A binder for the DUF7673 domain-containing protein faces a mixed chemical problem. The site is mostly helical, and its nonpolar side chains lie among acidic, basic and small polar ones. Covering nonpolar surface is generally favorable, while taking water away from a charged group is costly unless a partner replaces it.

The target sequence is: MEDRVRFALEKLLNVAHGDTGQSRRVANFLLAWWNADVHGGFDLTDLADLDPEICEDIVTVFTFIAREETLSYPDAYKPEIVQIIRRWRPHVEID

The starting design, a minibinder of 91 residues, is: NNSSAERAEERGKAERLIGIAERMARRVDDELRSGEIPDVPEARRYRRLGKSFLSQARRAQRLGQYQAAMQLAAQAVSNFLLALIVKNPNQ

In silico complex, binder last:
Amino acid sequence: MEDRVRFALEKLLNVAHGDTGQSRRVANFLLAWWNADVHGGFDLTDLADLDPEICEDIVTVFTFIAREETLSYPDAYKPEIVQIIRRWRPHVEID
Amino acid sequence: NNSSAERAEERGKAERLIGIAERMARRVDDELRSGEIPDVPEARRYRRLGKSFLSQARRAQRLGQYQAAMQLAAQAVSNFLLALIVKNPNQ
């Protein structure tokens, strides 16, 4: 994972751990990546309700995921993702 | 008043989404030049469509049509995202 992508992802993870509307929208993006079948997809019109820097980080991570260089989600961030699931998807029972 | 505040909020959202589309347009151009995106007809088409929607969004914004501007900017963003993920046709 390139430094540019890693910095963008870590910023998004930090935002998603908050408790704001932007936090919820960023969590929707990250969880769509993690498992959209379980957590739902991401609505692109939500970008209008996110700060521009956050939107740029989303595009950076999105393009990383979509390219074949993105073979798996790094295990190093799994603890952060689990906490995001607990905050924004508390009724997901398959975990 | 609430109506005036709502229109100001809509203007701000449209401006932010247009700005996002503008930055994505530059990124598409840069990545085509560097070879990160394959220079194929599909990538060029998505870039052209995105730029056309962006031009329309800017016009709608100047006319105070903020909901239309936001919808057009979202279409520009969608096309630029499609350009960014075009794969080599050899799969």

On the target, Leu44, Leu47, Val59 and Phe62 supply much of the nonpolar surface, Asp49, Glu56, Glu68 and Glu69 carry negative charge, and Arg4 and Arg67 carry positive charge. All structures here are computed predictions, and every outcome is an assessment of the modelled interface, with nothing measured. Each variant makes one swap in the baseline, meaning the best design so far.

## Variant 1: Lys87 to Arg

Lys87 sits in a binder loop after helix 3. Its contacts are unknown, because the starting design cannot be placed reliably on the target. With Arg here, the variant scores about level with the baseline and is not kept. Arg87 lies against target Arg67, so any gain from packing may be offset by repulsion between the positive charges.

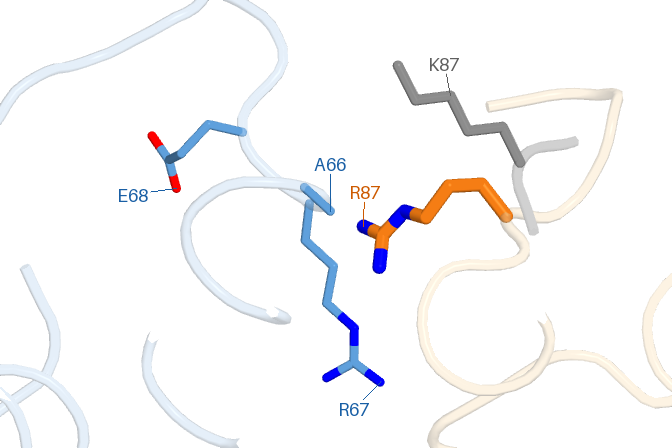
Lys87 to Arg, with the old side chain in gray, the new one in orange, and target Ala66, Arg67 and Glu68 in blue. Each close-up shows one of several predicted models, with close polar atoms joined by dashes; some don't hold up in repeat predictions, and the text doesn't count them.

## Variant 2: Arg16 to Pro

Binder Arg16, in helix 1, likewise has no assignable partners. Swapping it for Pro makes the modelled interaction weaker. The pose remains uncertain, so contacts cannot explain this, but proline lacks the amide hydrogen that helical hydrogen bonding needs and may distort the helix.

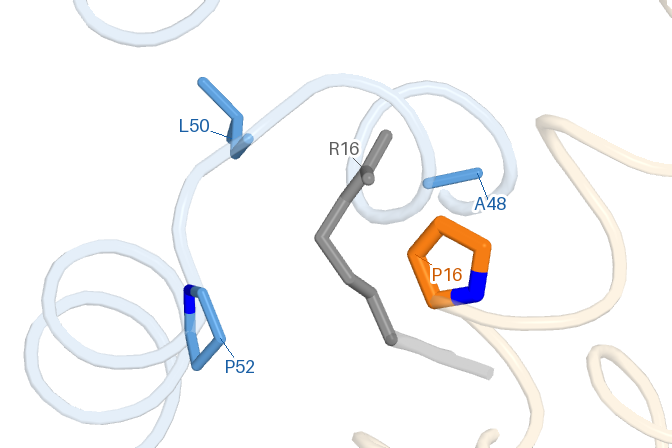
Arg16 to Pro, shown with target Ala48, Leu50 and Pro52.

## Variant 3: Ile37 to Gln

This swap puts a polar amide in place of Ile37, a branched nonpolar residue in a binder loop whose contacts are also undefined. It is expected to hurt. Again no dependable pose emerges, which leaves the cause open.

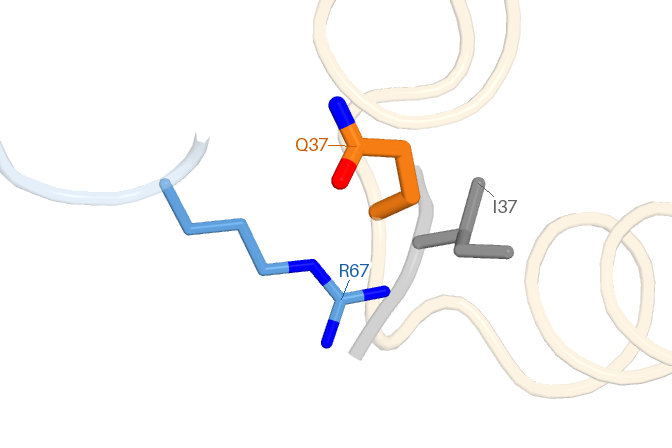
Ile37 to Gln, shown with target Arg67.

## Variant 4: Ile85 to Ala

Ile85 lies in binder helix 3, with no established partners, and Ala trims it to a methyl group. The variant scores above the starting design and becomes the baseline. The binder now takes a defined position, with Ala85 just grazing target Phe62 and Ala66. A plausible reading is that the smaller side chain lets helix 3 settle against the target.

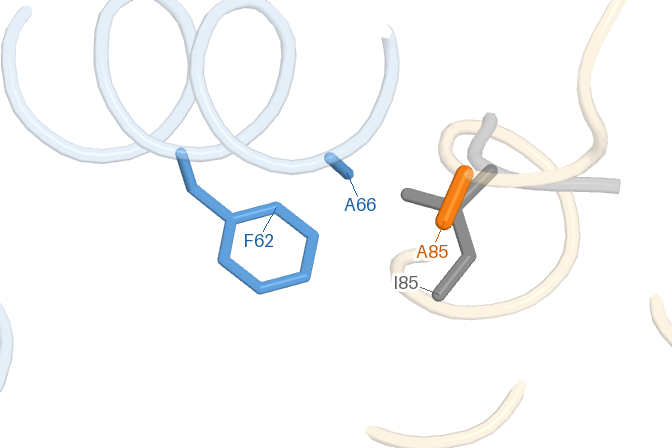
Ile85 to Ala, beside target Phe62 and Ala66.

## Variant 5: Leu84 to Ala

The neighboring binder residue, Leu84, hydrogen bonds through its backbone to target Arg67. When it too is trimmed to Ala, the modelled interaction gets weaker. The binder can no longer be placed with confidence. Since Ala has the same backbone groups, the leucine side chain probably helps hold this end of the helix in position.

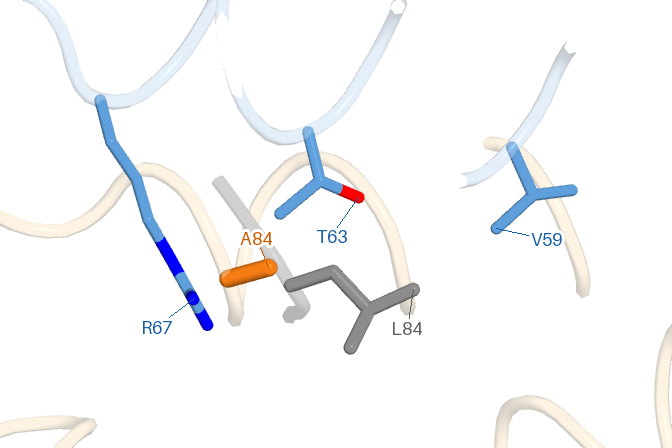
Leu84 to Ala, with target Val59, Thr63 and Arg67.

## Variant 6: Glu36 to Asp

Glu36, in a binder loop, brushes target Arg67, and Asp keeps its charge on a shorter arm. The predicted interaction is essentially unchanged, so Glu stays. Asp36 makes the same faint contact. Elsewhere, the salt bridge from binder Arg23 to target Glu56 disappears, which suggests that this pair contributes little.

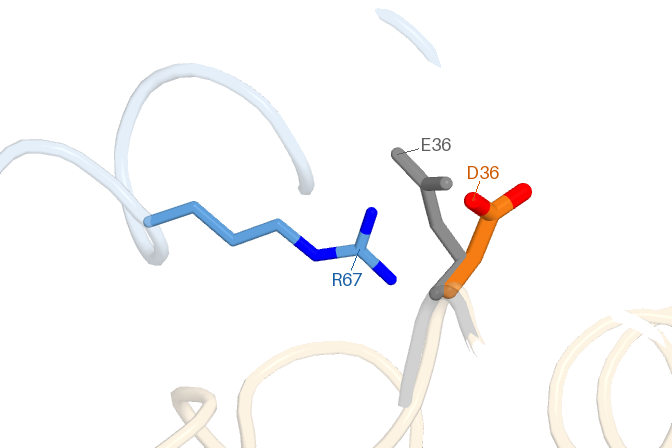
Glu36 to Asp, near target Arg67.

## Variant 7: Met70 to Phe

Met70, in binder helix 3, has no consistent contact with the target. Replacing its flexible chain with the ring of Phe is expected to help, and Phe70 joins Ala85 in the baseline. The ring rests on target Thr45, while binder Leu17 loses its contact with that residue. Threonine has a methyl group as well as a hydroxyl, and a broad, rigid ring may cover it well.

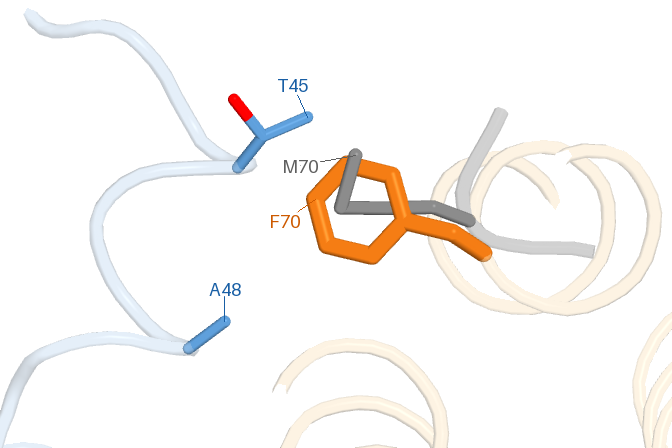
Met70 to Phe, with target Thr45 and Ala48.

## Variant 8: Ala85 to Ile

Binder Ala85 lightly touches target Phe62 and Ala66. This swap restores the original Ile, now with Phe70 present. The variant scores far below the baseline.

Ile85 packs against both target residues, and the hydrogen bond from binder Lys87 moves from the backbone of target Glu68 to that of Ala66. The extra bulk seems to prop the end of the helix in a poorer position. More contact at one residue need not mean a better fit overall.

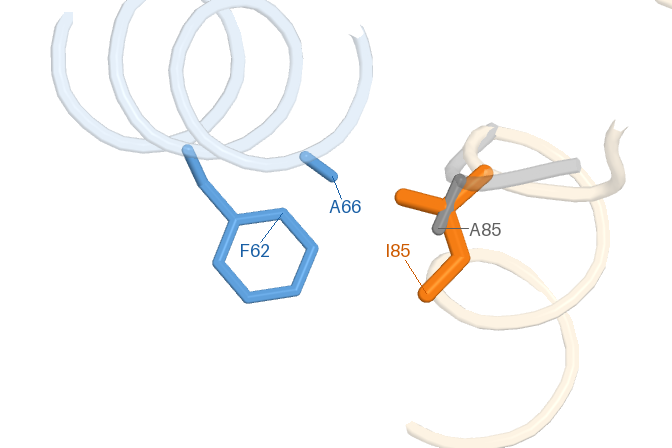
Ala85 to Ile, beside target Phe62 and Ala66.

## Variant 9: Phe70 to Arg

Binder Phe70 lies on target Thr45, and Arg replaces its ring with a long, positively charged chain. The two designs score about the same, and the baseline keeps Phe.

The pose shifts, however. Arg70 hydrogen bonds to the backbone of target Leu50, binder Lys13 forms a salt bridge with target Asp51, and binder Lys13 and Arg16 lean on target Pro52. In exchange, Arg16 gives up its bonds to target Ala48 and Asp49, and binder Leu17 leaves Ala48. The gains and losses apparently cancel.

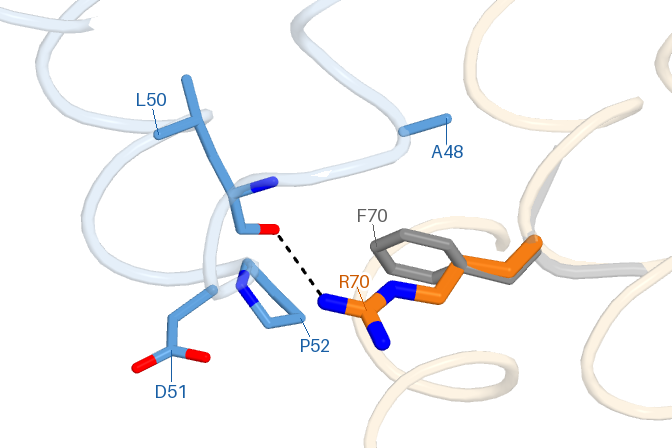
Phe70 to Arg, with the old binder laid onto the new pose and target Ala48, Leu50, Asp51 and Pro52 drawn.

## Variant 10: Arg16 to Gly

In the baseline, binder Arg16 donates a hydrogen bond to the backbone of target Ala48 and forms a salt bridge with Asp49. Gly removes the side chain altogether, and the modelled interaction weakens. Gly16 keeps no steady contact with the target. The lost polar bonds are a likely cause, and glycine, like proline, may also destabilize the helix.

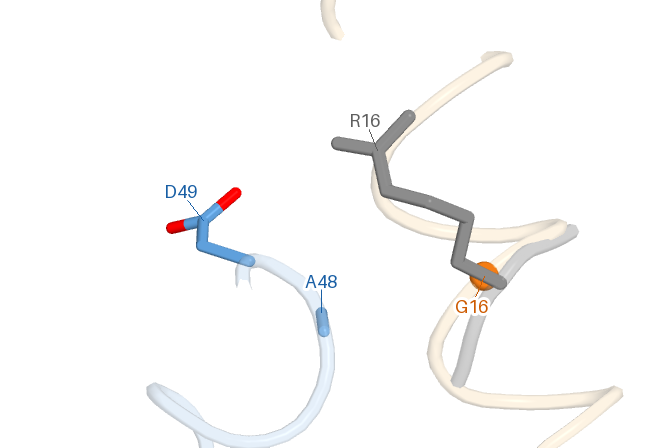
Arg16 to Gly, with target Ala48 and Asp49.

## Variant 11: Ala85 to Phe

Here an aromatic ring is added at binder Ala85, whose methyl group only skims target Phe62 and Ala66. The swap is expected to hurt badly. No reliable pose remains. Together with the Ile result, this suggests too little room for a large side chain, however well its nonpolar character matches the surface.

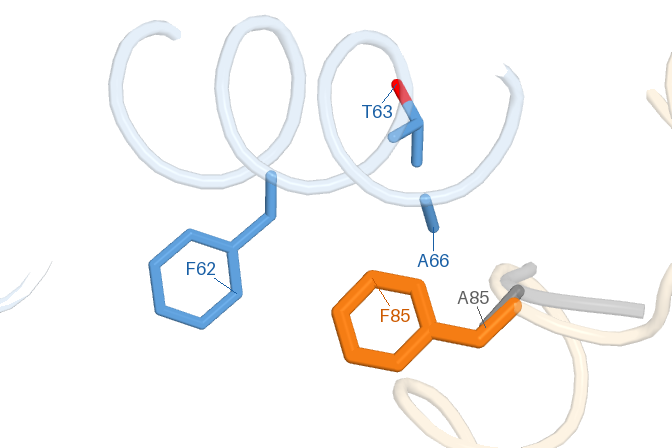
Ala85 to Phe, with target Phe62, Thr63 and Ala66.

## Variant 12: Ile37 to Tyr

With the binder now positioned, its loop residue Ile37 makes a glancing contact with target Arg67. The Tyr variant scores below the baseline. Tyr37 packs against Arg67, and binder Arg27 gains contact with target Thr60, so the contacts do not account for the decline. Since Gln also fares worse, Ile may suit the loop's own structure.

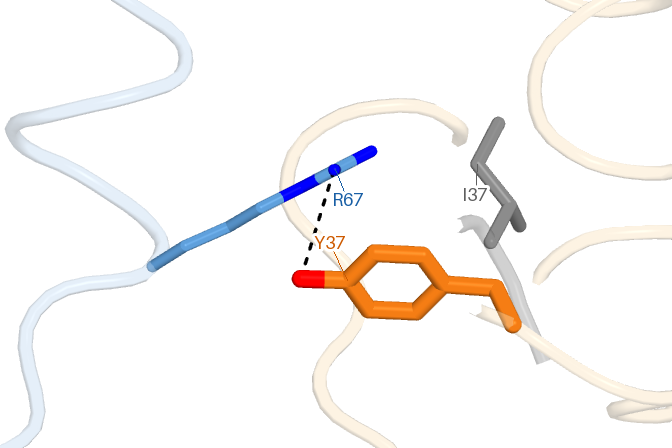
Ile37 to Tyr, next to target Arg67.

## Variant 13: Leu84 to Asp

Binder Leu84, whose backbone bonds to target Arg67, is swapped for a short acidic residue. The modelled interaction gets much weaker. As with Ala, the pose becomes uncertain. Although Asp could in principle pair with the arginine, both results point to a need for leucine's nonpolar bulk, and partly burying a carboxylate may add a further penalty.

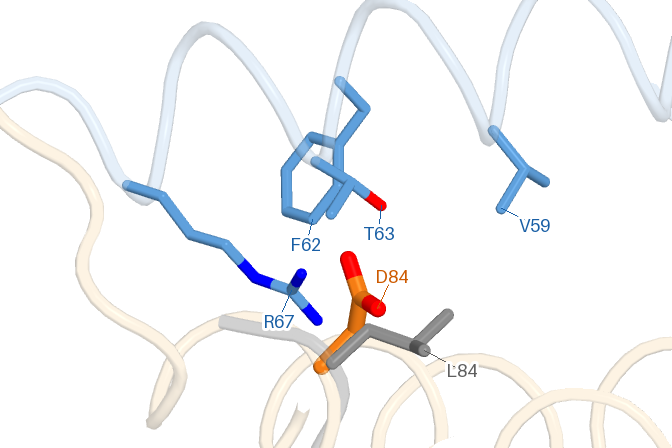
Leu84 to Asp, with the variant laid onto the earlier design's pose and target Val59, Phe62, Thr63 and Arg67 drawn.

## Variant 14: Met24 to Ile

Met24, in binder helix 1, only just reaches target Leu47 and Val59. Ile is similar in size but branches next to the backbone. This variant scores above the baseline, and the swap is carried forward.

Ile24 packs against Val59. Along the same helix, binder Ile20 now meets target Pro52, and binder Arg27 meets target Thr60. The stiffer, more compact side chain probably helps this face of the helix seat more closely.

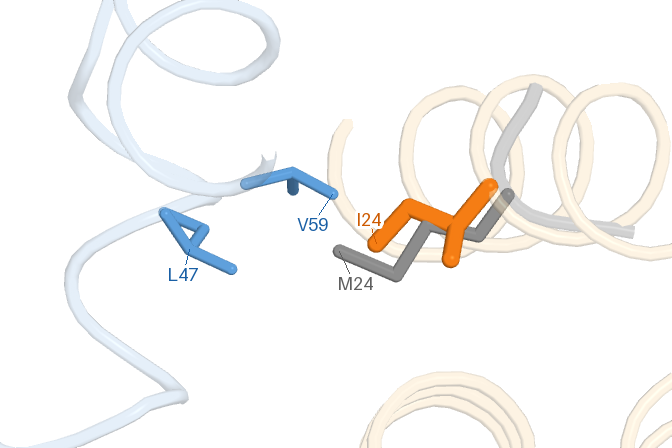
Met24 to Ile, with target Leu47 and Val59.

## Variant 15: Ile20 to Val

One helical turn away, binder Ile20 contacts target Leu47, Pro52 and Cys55. Val keeps the branching but is a carbon shorter. The modelled interaction gets stronger, and Val20 enters the baseline.

Val20 itself retains only Leu47, but binder Arg16 gains packing against target Ala48, and binder Leu17 returns to target Thr45. The salt bridge between binder Arg23 and target Glu56 is lost. Removing a little bulk seems to let neighboring residues fit better.

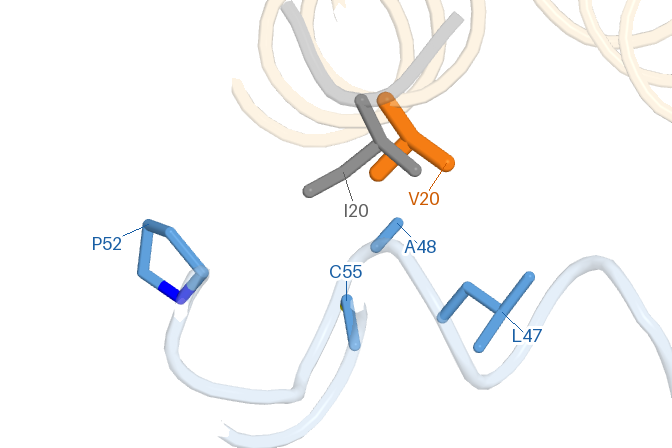
Ile20 to Val, among target Leu47, Ala48, Pro52 and Cys55.

## Variant 16: Leu17 to Asp

Leu17, in binder helix 1, covers target Thr45 and Ala48. With Asp in its place, the design scores far below the baseline. Asp17 holds on to Ala48, which binder Val20 now also touches, but Thr45 loses contact with both residue 17 and binder Phe70. The charge likely disrupts a small nonpolar cluster, and nearby target Asp49 may make it still less welcome.

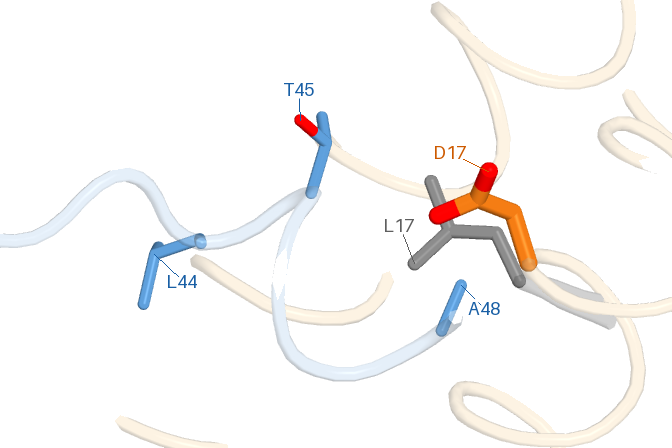
Leu17 to Asp, with target Leu44, Thr45 and Ala48.

## Variant 17: Val20 to Leu

Binder Val20 rests against target Leu47. Leu adds a carbon and moves the branch farther from the backbone. The predicted interaction becomes much weaker.

Leu20 reaches target Cys55 as well as Leu47, and salt bridges form from binder Lys13 and Arg23 to target Asp49 and Glu56, respectively. Yet binder Leu17 comes off target Thr45, and Arg23 comes off target Pro52. As with Ile, the larger residue probably disturbs the surrounding packing, and the shape of Leu appears to fit even less well.

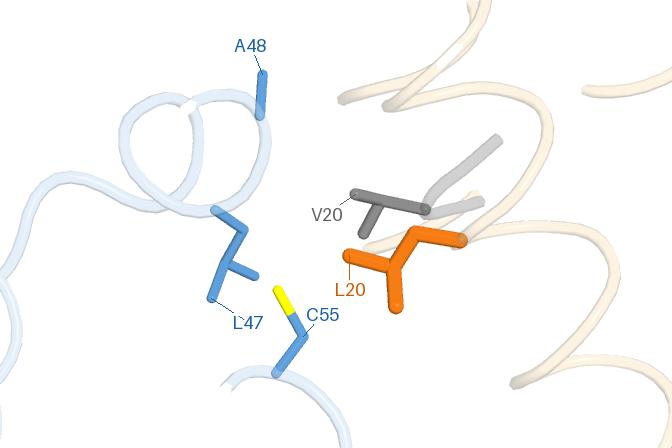
Val20 to Leu, with target Leu47, Ala48 and Cys55.

## What the target wants from a binder

The best design is variant 15, which combines Ile85 to Ala, Met70 to Phe, Met24 to Ile and Ile20 to Val. It scores far above the start, and its interface is predicted with confidence.

Its sequence is: NNSSAERAEERGKAERLIGVAERIARRVDDELRSGEIPDVPEARRYRRLGKSFLSQARRAQRLGQYQAAFQLAAQAVSNFLLALAVKNPNQ

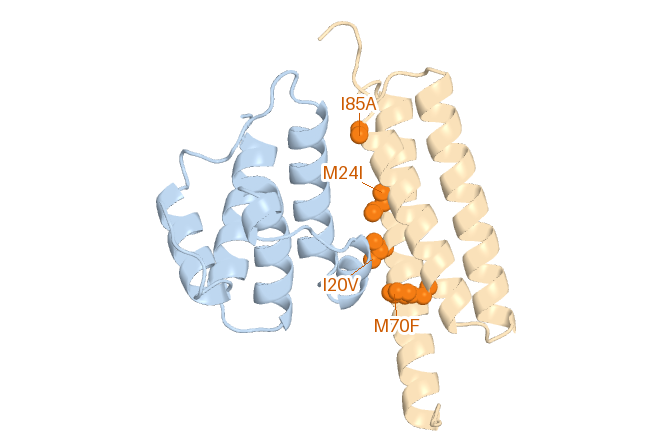
The final complex, with the target in pale blue, the binder in pale orange and the side chains that differ from the start as orange spheres.

The predictions favor a closely fitted nonpolar face built from helices 1 and 3. On helix 1, that means Leu17 over target Thr45 and Ala48, a small branched Val20 on target Leu47, and Ile24 on target Val59. On helix 3, they favor a bulky nonpolar Leu84, whose backbone bonds to target Arg67, and a very small Ala85 against target Phe62. Binder Phe70 covers target Thr45, although Arg does about as well in a shifted pose. Binder Leu81, never varied, contacts target Leu44, Val59 and Phe62.

Polar contacts border this face. Arg is favored at binder position 16, where it engages target Asp49 and the Ala48 backbone. Binder Lys87 bonds to the backbone of target Glu68, and Arg scores similarly there in the starting design. Binder Arg27 hydrogen bonds to target Thr60 and the Glu56 backbone despite lying near target Arg4, and binder Glu31 pairs with target Arg67, but no swap tests either.

The predictions disfavor extra bulk at binder positions 20 and 85, Asp at 17 or 84, Ala at 84, Pro or Gly at 16, and Gln or Tyr in place of Ile37. Across these variants, they reward side chains of suitable size and shape more consistently than added contacts or salt bridges.